# Exploring a minibinder interface on a putative LacI-family regulator

The target, a putative LacI-family transcriptional regulator from Flavobacteriaceae (possibly one domain of it): MLSSAVTLKDIARLSGYSVSTVSKALNDMPDINSKTKQNIKLLADAHNYIPNNHAVALRKQKTKMVAVILPSINESFYSCFLHYIEKVARKHNYRIIIFQSFEEDTIEDDCLRSITDGSTDGAFILSSTFRPVYKSYENFPVVHIDRVVSDDMKVLKHYCIDKFEMLLQQINFA

The starting 65-residue minibinder: SKSLFERFLDALDEAEKNPDLFDEARSLYREGMADPGISQAEKREFYANMFPGIDRHWAQVFASQ

Computed backbone of the complex, before any changes:
């Protein structure tokens, strides 16, 4: 009556492939032969395999949300950054959530806890200084943005394109 | 006969001398990341170099303003 569910290891044993191969096939990895993928998928379906619980689901599911933690939306640099970063994010089917720290470390700490509860895939942190608390989040996708002054909107646009790409690759390779 | 990754590293080095050349590094990076023949481990090497490369590039651009 206890756990009778078919596991990934069971599918590997039944198929004759390694657990790694079965996992790659069920996740549609491109480095697995398409006939092999189909056979493994059919075998999994035939045995009512339900994908691994929390670990696999978390790795596959993205919220498609990125946080932006910044001191204040009332400063020109930060509002211009938001303008361009949201345009770039939309091209990647991402939405943004904005948090204002108001230049207070305790508020920033609350923001950091809010973005790492599973609601976002990653974050931009706009700060001119590294704070030791950031080490507690080193395994979460984060790009730090130093405050810069630029009158050239093309410069800022390309900066945001580059910075979003950096964050996106951290998200995809996390 | 340099590999794509070696050409990418060269492009990053040249862009440090002349920021106008950074577009070549971007192009080679995108080519590497899109190449199905390059393993995940190799793609991590592209990413690991591009991350600081972008930071160095923008430090130069903003310093010239």
């Amino acid at each position: 009556m206890l756990s009778s569910a078919v596991t990934l290891k069971d599918i590997a044993r039944l198929s004759g492939y390694s657990v790694s191969t079965v996992s790659k096939a069920l996740n549609d990895m491109p480095d697995i032969n398409s006939k092999t993928k189909q056979n493994i998928k059919l075998l999994a379906d035939a045995h009512n395999y339900i994908p691994n619980n929390h670990a696999v689901a978390l790795r596959k599911q993205k919220t498609k949300m990125v946080a932006v933690i910044l001191p204040s939306i009332n400063e020109s640099f930060y509002s211009c950054f938001l303008h361009y970063i949201e345009k770039v994010a939309r091209k990647h089917n991402y939405r943004i959530i904005i948090f204002q720290s108001f230049e207070e470390d305790t508020i920033e700490d609350d923001c950091l806890r809010s973005i790492t509860d599973g609601s976002t895939d990653g974050a931009f942190i706009l700060s001119s200084t590294f704070r030791p608390v950031y080490k507690s989040y080193e395994n979460f996708p984060v790009v730090h943005i130093d405050r810069v002054v630029s009158d050239d909107m093309k410069v800022l646009k390309h900066y945001c394109i580059d910075k979003f790409e950096m964050l996106l690759q951290q998200i995809n390779f996390a | 006969s340099k590999s794509l990754f070696e050409r990418f590293l060269d492009a990053l080095d040249e862009a440090e001398k002349n920021p106008d050349l950074f577009d070549e590094a971007r192009s080679l990076y995108r080519e590497g990341m899109a190449d199905p023949g390059i393993s995940q481990a190799e793609k991590r090497e592209f990413y690991a170099n591009m991350f600081p490369g972008i930071d160095r590039h923008w430090a130069q651009v903003f310093a010239s303003q």

The site runs from a target loop, Val148 to Asp152, along a helical stretch from Val155 to Phe173. Facing it are the binder's second helix (including positions 26 to 33) and third helix (including 43 to 62). Residues numbered up to 65 are the binder's, and all higher numbers are the target's.

Every structure and binding effect here is computed, not measured. Each round alters the baseline, the best design so far.

## Round 1

Problem: Is the W58L, Q65M variant predicted to be a poorer binder than the baseline?

Solution: Yes, much poorer. Trp58 lies against Val155, His158 and Tyr159 and hydrogen-bonds to Asp162, while terminal Gln65 only grazes the target. The variant finds no reliable pose. Losing the ring and its hydrogen bond is the likelier cause.

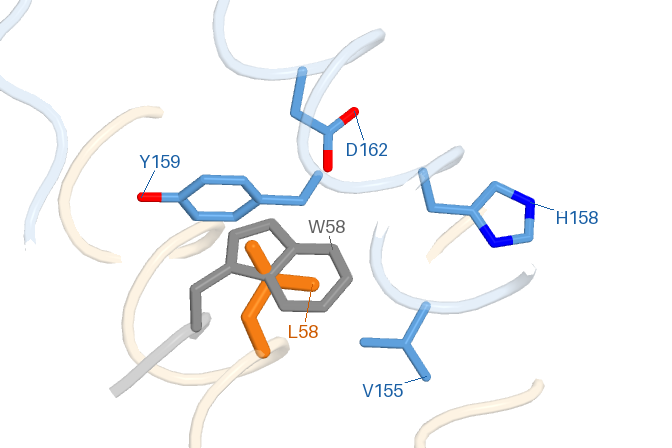
W58L beside Val155, His158, Tyr159 and Asp162, with the old side chain gray, the new orange and target residues blue. Here and below, any dashes link polar atoms that lie close in one sampled model; the text counts only contacts that most of the models share.

## Round 2

Problem: In the model, do K43M and D55A tighten or loosen the complex?

Solution: They loosen it greatly, leaving its arrangement uncertain. Lys43 rests on Phe173, and Asp55 forms a salt bridge with Lys163. Alanine cannot pair with that charge, though either substitution could be responsible.

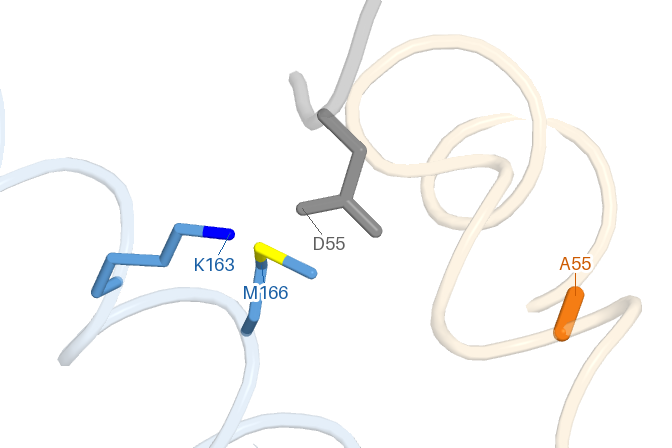
D55A near Lys163 and Met166.

## Round 3

Problem: Does the F51K, D55E variant gain or lose predicted affinity?

Solution: It gains, becoming the baseline. Phe51 touched Met166 and Gln170, whereas Lys51 keeps only Met166. Glu55 also settles on Met166, giving up the Lys163 salt bridge. The binder shifts, and Tyr47 gains a hydrogen bond to the Met166 backbone and contact with Phe173, which may explain the benefit.

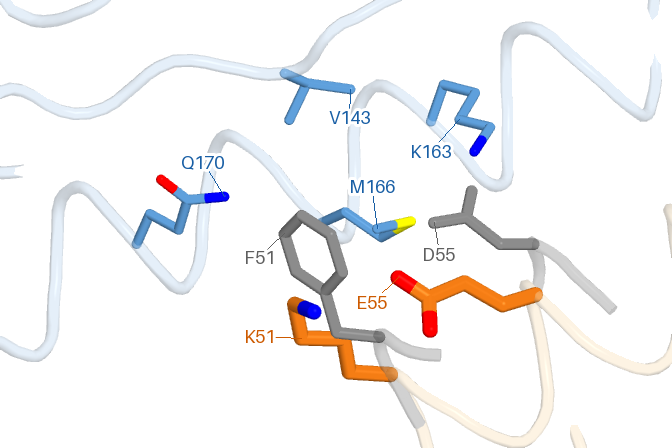
F51K and D55E with Lys163, Met166 and Gln170.

## Round 4

Problem: True or false: with M33L, the binder is predicted to bind less well.

Solution: True. Met33 now leans on Gln169, but leucine only brushes Gln169 and Glu165, and the pose moves. Methionine's longer, unbranched chain probably reaches this surface more easily.

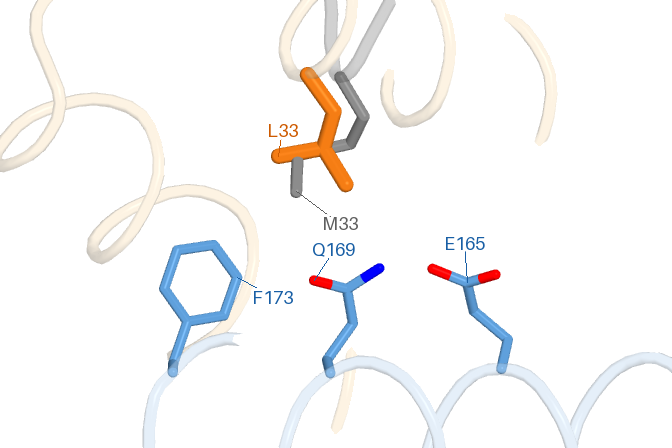
M33L near Glu165, Gln169 and Phe173.

## Round 5

Problem: Is the R26D, F62E variant a weaker or stronger partner in the model?

Solution: Far weaker, it appears. Arg26's salt bridge with Asp162 gives way to two neighbouring negative charges. Phe62 covered Val148 and Tyr159, while Glu62 hardly reaches Arg147 in the shifted pose. Repulsion and lost hydrophobic packing plausibly outweigh a new contact between Gln65 and Val149.

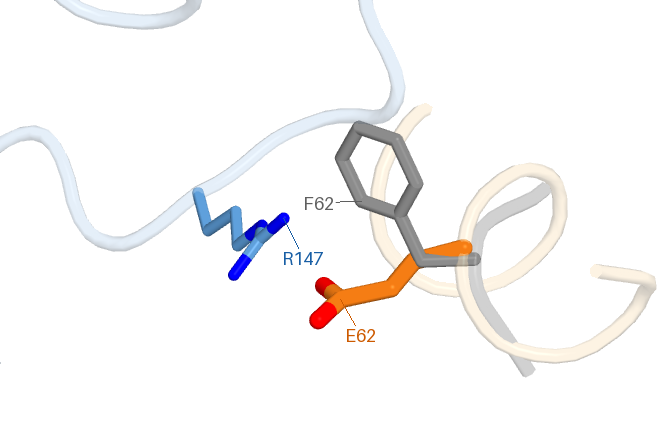
F62E near Arg147.

## Round 6

Problem: True or false: R44E with E55N strengthens predicted binding.

Solution: False; it weakens sharply. Arg44 lies against Phe173 and Glu55 against Met166, but the variant has no dependable pose. Both replacements are shorter and change the charge, so reach or electrostatics could matter.

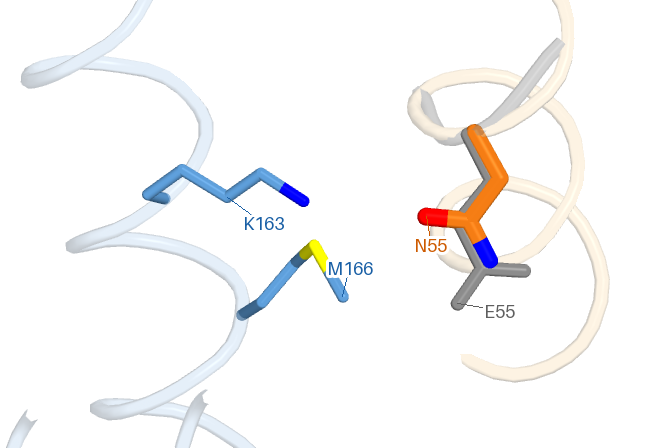
E55N near Lys163 and Met166.

## Round 7

Problem: Is the R44K, E55G variant expected to be a poorer binder?

Solution: Yes, by a wide margin, and it cannot be placed with confidence. Lysine preserves the charge beside Phe173 but lacks arginine's flat guanidinium group. Glycine removes the side chain touching Met166 and may destabilize the third helix.

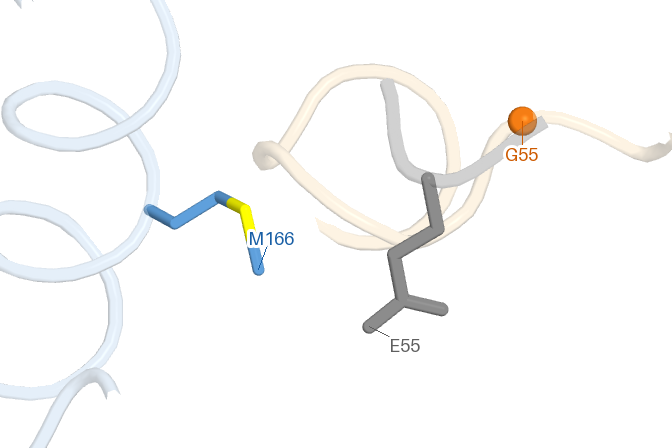
E55G beside Met166.

## Round 8

Problem: Do K43Y and W58L tighten or loosen the modelled complex?

Solution: They loosen it severely, and no clear pose emerges. Lys43 only skims Phe173 in this baseline, whereas Trp58 holds its broad patch and Asp162 hydrogen bond. W58L also featured in round 1, strengthening the suspicion that leucine is inadequate there.

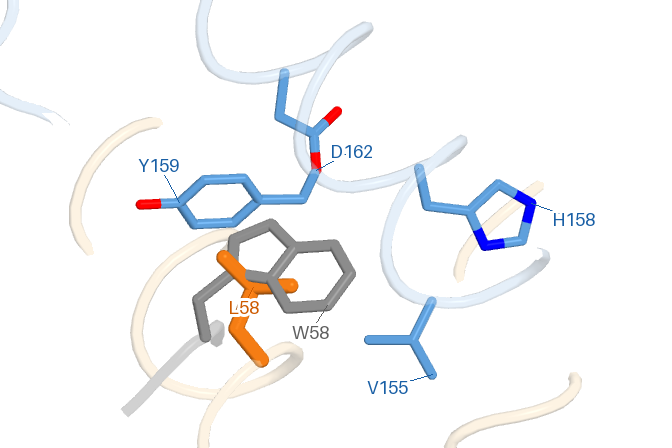
W58L with Val155, His158, Tyr159 and Asp162.

## Round 9

Problem: Explain whether the I54S, W58Y variant gains or loses computed affinity.

Solution: It loses heavily, and its placement is unresolved. Small, polar serine offers little to replace Ile54's packing on Asp162 and Met166. Tyrosine stays aromatic, but may not cover Val155, His158 and Tyr159 while reaching Asp162 as tryptophan does.

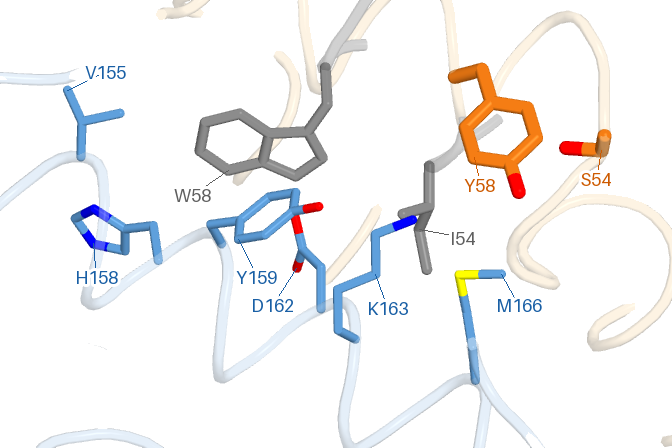
W58Y and I54S along Val155, His158, Tyr159, Asp162 and Met166.

## Round 10

Problem: True or false: with V61G, the binder no longer binds as well in the model.

Solution: True; it does far worse, with no trustworthy pose. Val61 makes only glancing contact with Val155, too little to explain this. Glycine may instead unsettle the helix between Trp58 and Phe62.

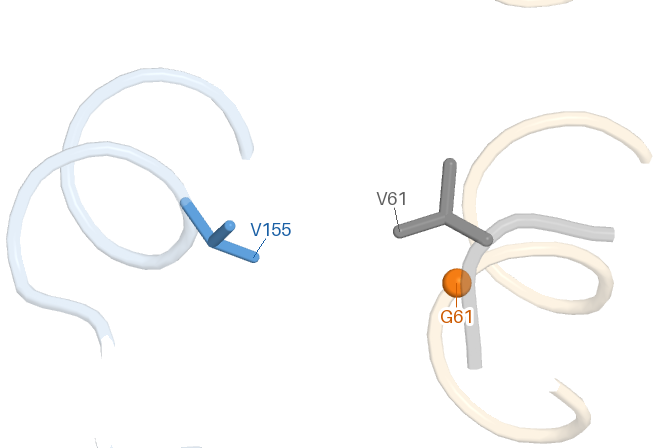
V61G beside Val155.

## Round 11

Problem: Is the Y47L, E55K variant predicted to be a weaker or stronger partner?

Solution: Much weaker, with no convincing pose. Tyr47 spans Met166, Gln169 and Phe173, and leucine cannot make its hydrogen bond to the Met166 backbone. E55K also reverses a charge beside Met166, possibly repelling nearby Lys163.

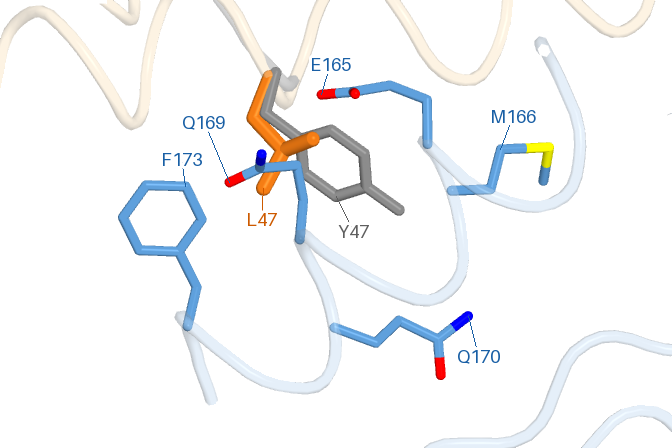
Y47L with Met166, Gln169, Gln170 and Phe173.

## Round 12

Problem: True or false: I54W strengthens computed binding.

Solution: True, and it joins the baseline. Trp54 retains isoleucine's contacts with Asp162 and Met166, adds Glu165, and hydrogen-bonds to Asp162. As the binder shifts, Glu55 leaves Met166 and Arg44 hydrogen-bonds to the Phe173 backbone. The added packing and hydrogen bonds probably account for the gain.

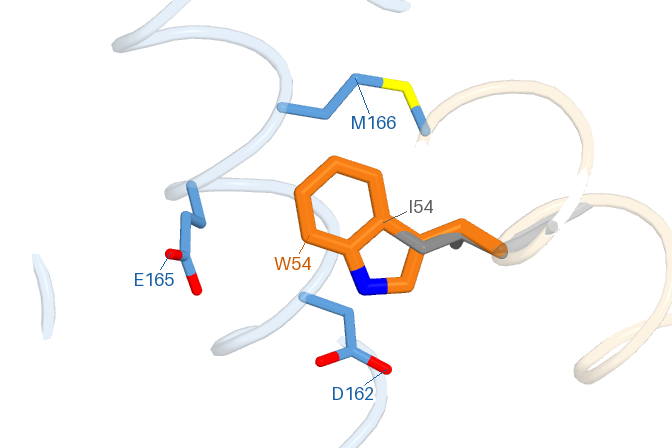
I54W against Asp162, Glu165 and Met166.

## Round 13

Problem: Is the R30Q, Y47K variant a poorer binder in the prediction?

Solution: Yes, far poorer, and its position is uncertain. Neutral glutamine cannot maintain Arg30's salt bridge with Glu165. Lysine lacks the ring that Tyr47 lays across Met166, Gln169 and Phe173. Either loss could suffice.

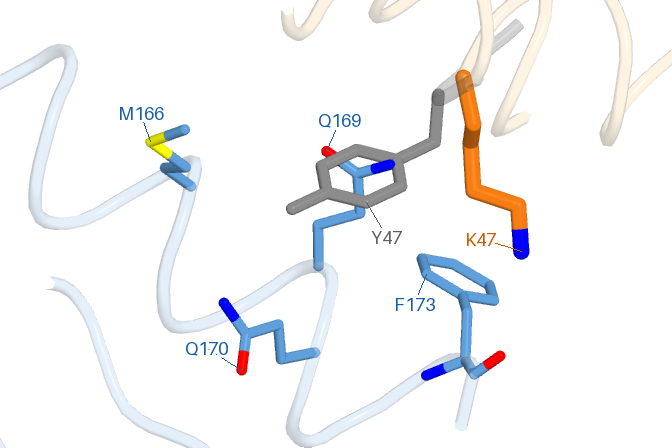
Y47K among Met166, Gln169, Gln170 and Phe173.

## Round 14

Problem: In the model, do P52N and W54V tighten or loosen the complex?

Solution: They tighten it, and both carry forward. Neither Pro52 nor Asn52 steadily touches the target, though removing proline may relax the third helix. Val54 sits on Asp162 and Lys163, surrendering tryptophan's hydrogen bond and its Glu165 and Met166 contacts.

In the shifted pose, Tyr29 meets Met166, Met33 meets Gln169, and Tyr47 hydrogen-bonds to Gln170. Arg44 loses its backbone hydrogen bond, and Trp58 some packing on Asp162. The overall fit may matter more than bulk at 54, but neither substitution is tested alone.

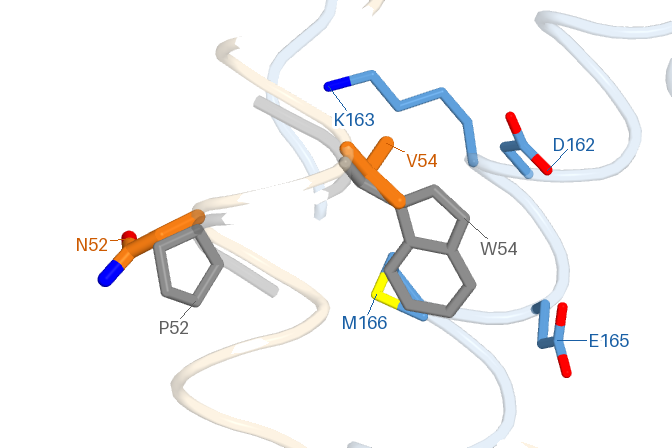
W54V and P52N with Asp162, Lys163, Glu165 and Met166.

## Round 15

Problem: Does the R26P, V54I variant gain or lose predicted affinity?

Solution: It loses a great deal and has no settled pose. Proline removes Arg26's salt bridge with Asp162 and may distort the second helix. Isoleucine adds bulk where Val54 meets Asp162 and Lys163, but earlier baselines accommodated it, so R26P is the stronger suspect.

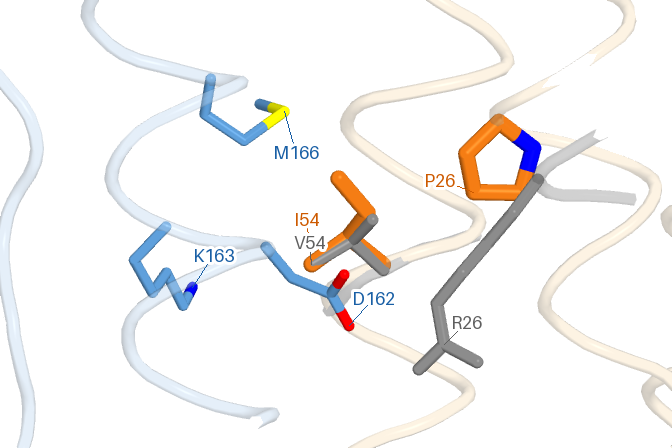
V54I and R26P near Asp162, Lys163 and Met166.

## Round 16

Problem: True or false: with R44Y and F62V, predicted binding falls below the baseline's.

Solution: True. Tyr44 keeps arginine's contact with Phe173, but Val62 reaches only Val149, whereas Phe62 covered Val148, Ser150, Val155 and Tyr159. The binder moves, bringing Gln65 onto Ser150 and costing Tyr47 both hydrogen bonds and its Gln170 packing. These losses probably explain the decline.

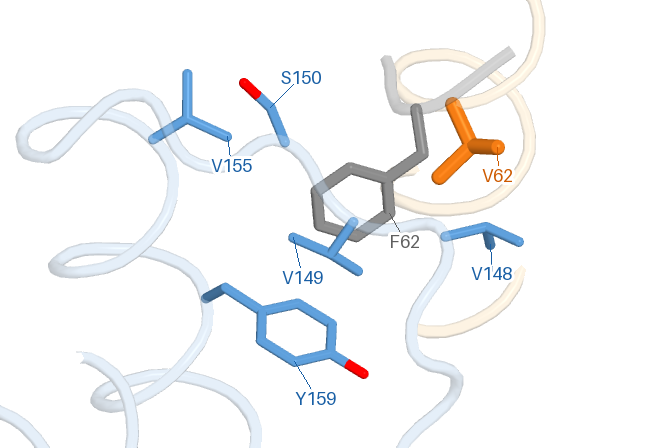
F62V among Val148, Val149, Ser150, Val155 and Tyr159.

## Round 17

Problem: Is the F62L, Q65D variant computed to be a weaker or stronger partner?

Solution: Weaker, it appears. Leu62 keeps only Val148 from phenylalanine's patch, and Val54 loses Lys163. Asp65 hydrogen-bonds to Ser150, which Gln65 merely brushed, but this apparently cannot offset the lost packing.

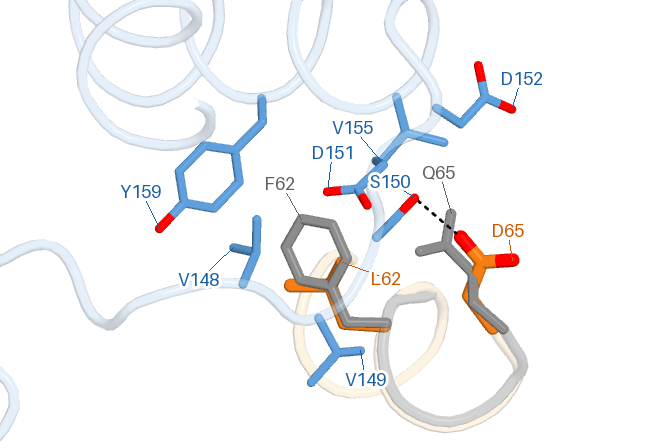
F62L and Q65D beside Val148, Ser150, Val155 and Tyr159.

## Round 18

Problem: True or false: Y29N with F62Y strengthens modelled binding.

Solution: False; it becomes much weaker. Tyr62 preserves phenylalanine's contacts, while Asn29 trades tyrosine's packing on Glu165 and Met166 for a hydrogen bond to Gln169. Tyr47 also loses its bond to the Met166 backbone. This points toward Y29N, although the added hydroxyl at 62 could contribute.

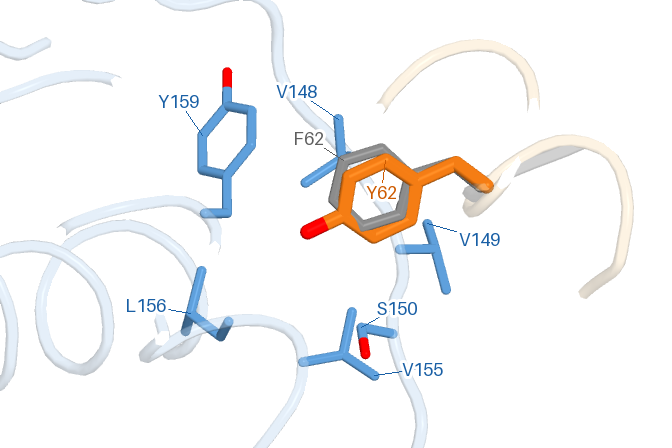
F62Y with Val148, Ser150, Val155 and Tyr159.

## What the target wants

The best design comes from round 14: SKSLFERFLDALDEAEKNPDLFDEARSLYREGMADPGISQAEKREFYANMKNGVERHWAQVFASQ

It carries F51K, P52N, I54V and D55E, has a confidently modelled interface, and is predicted to bind far better than the starting design.

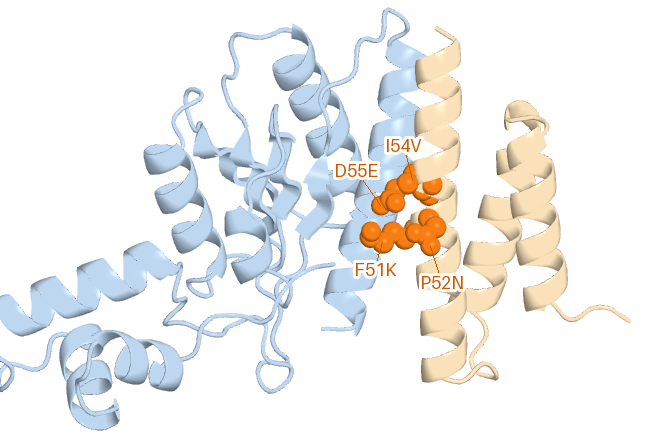
The final complex, with the target pale blue, the binder pale orange and side chains differing from the start as orange spheres.

The predictions favor three aromatic anchors on the third helix, although each was only changed alongside another residue. Tyr47 spans Met166 to Phe173 and hydrogen-bonds to Gln170 and the Met166 backbone. Trp58 covers Val155, His158 and Tyr159 while bonding to Asp162. Phe62 fills the patch around Val148 and Tyr159.

On the second helix, they favor Arg26 and Arg30 opposite Asp162 and Glu165, Tyr29 over Glu165 and Met166, and a long methionine at 33. Lys43 and Arg44 flank Phe173, and Met50 rests on Met166. Position 54 accommodates nonpolar side chains of quite different sizes, with valine preferred in combination with Asn52. Glu55 stays in the best design without a steady contact.

The predictions argue against shrinking the aromatic anchors, placing negative charge opposite Asp162, or introducing glycine or proline into the contacting helices.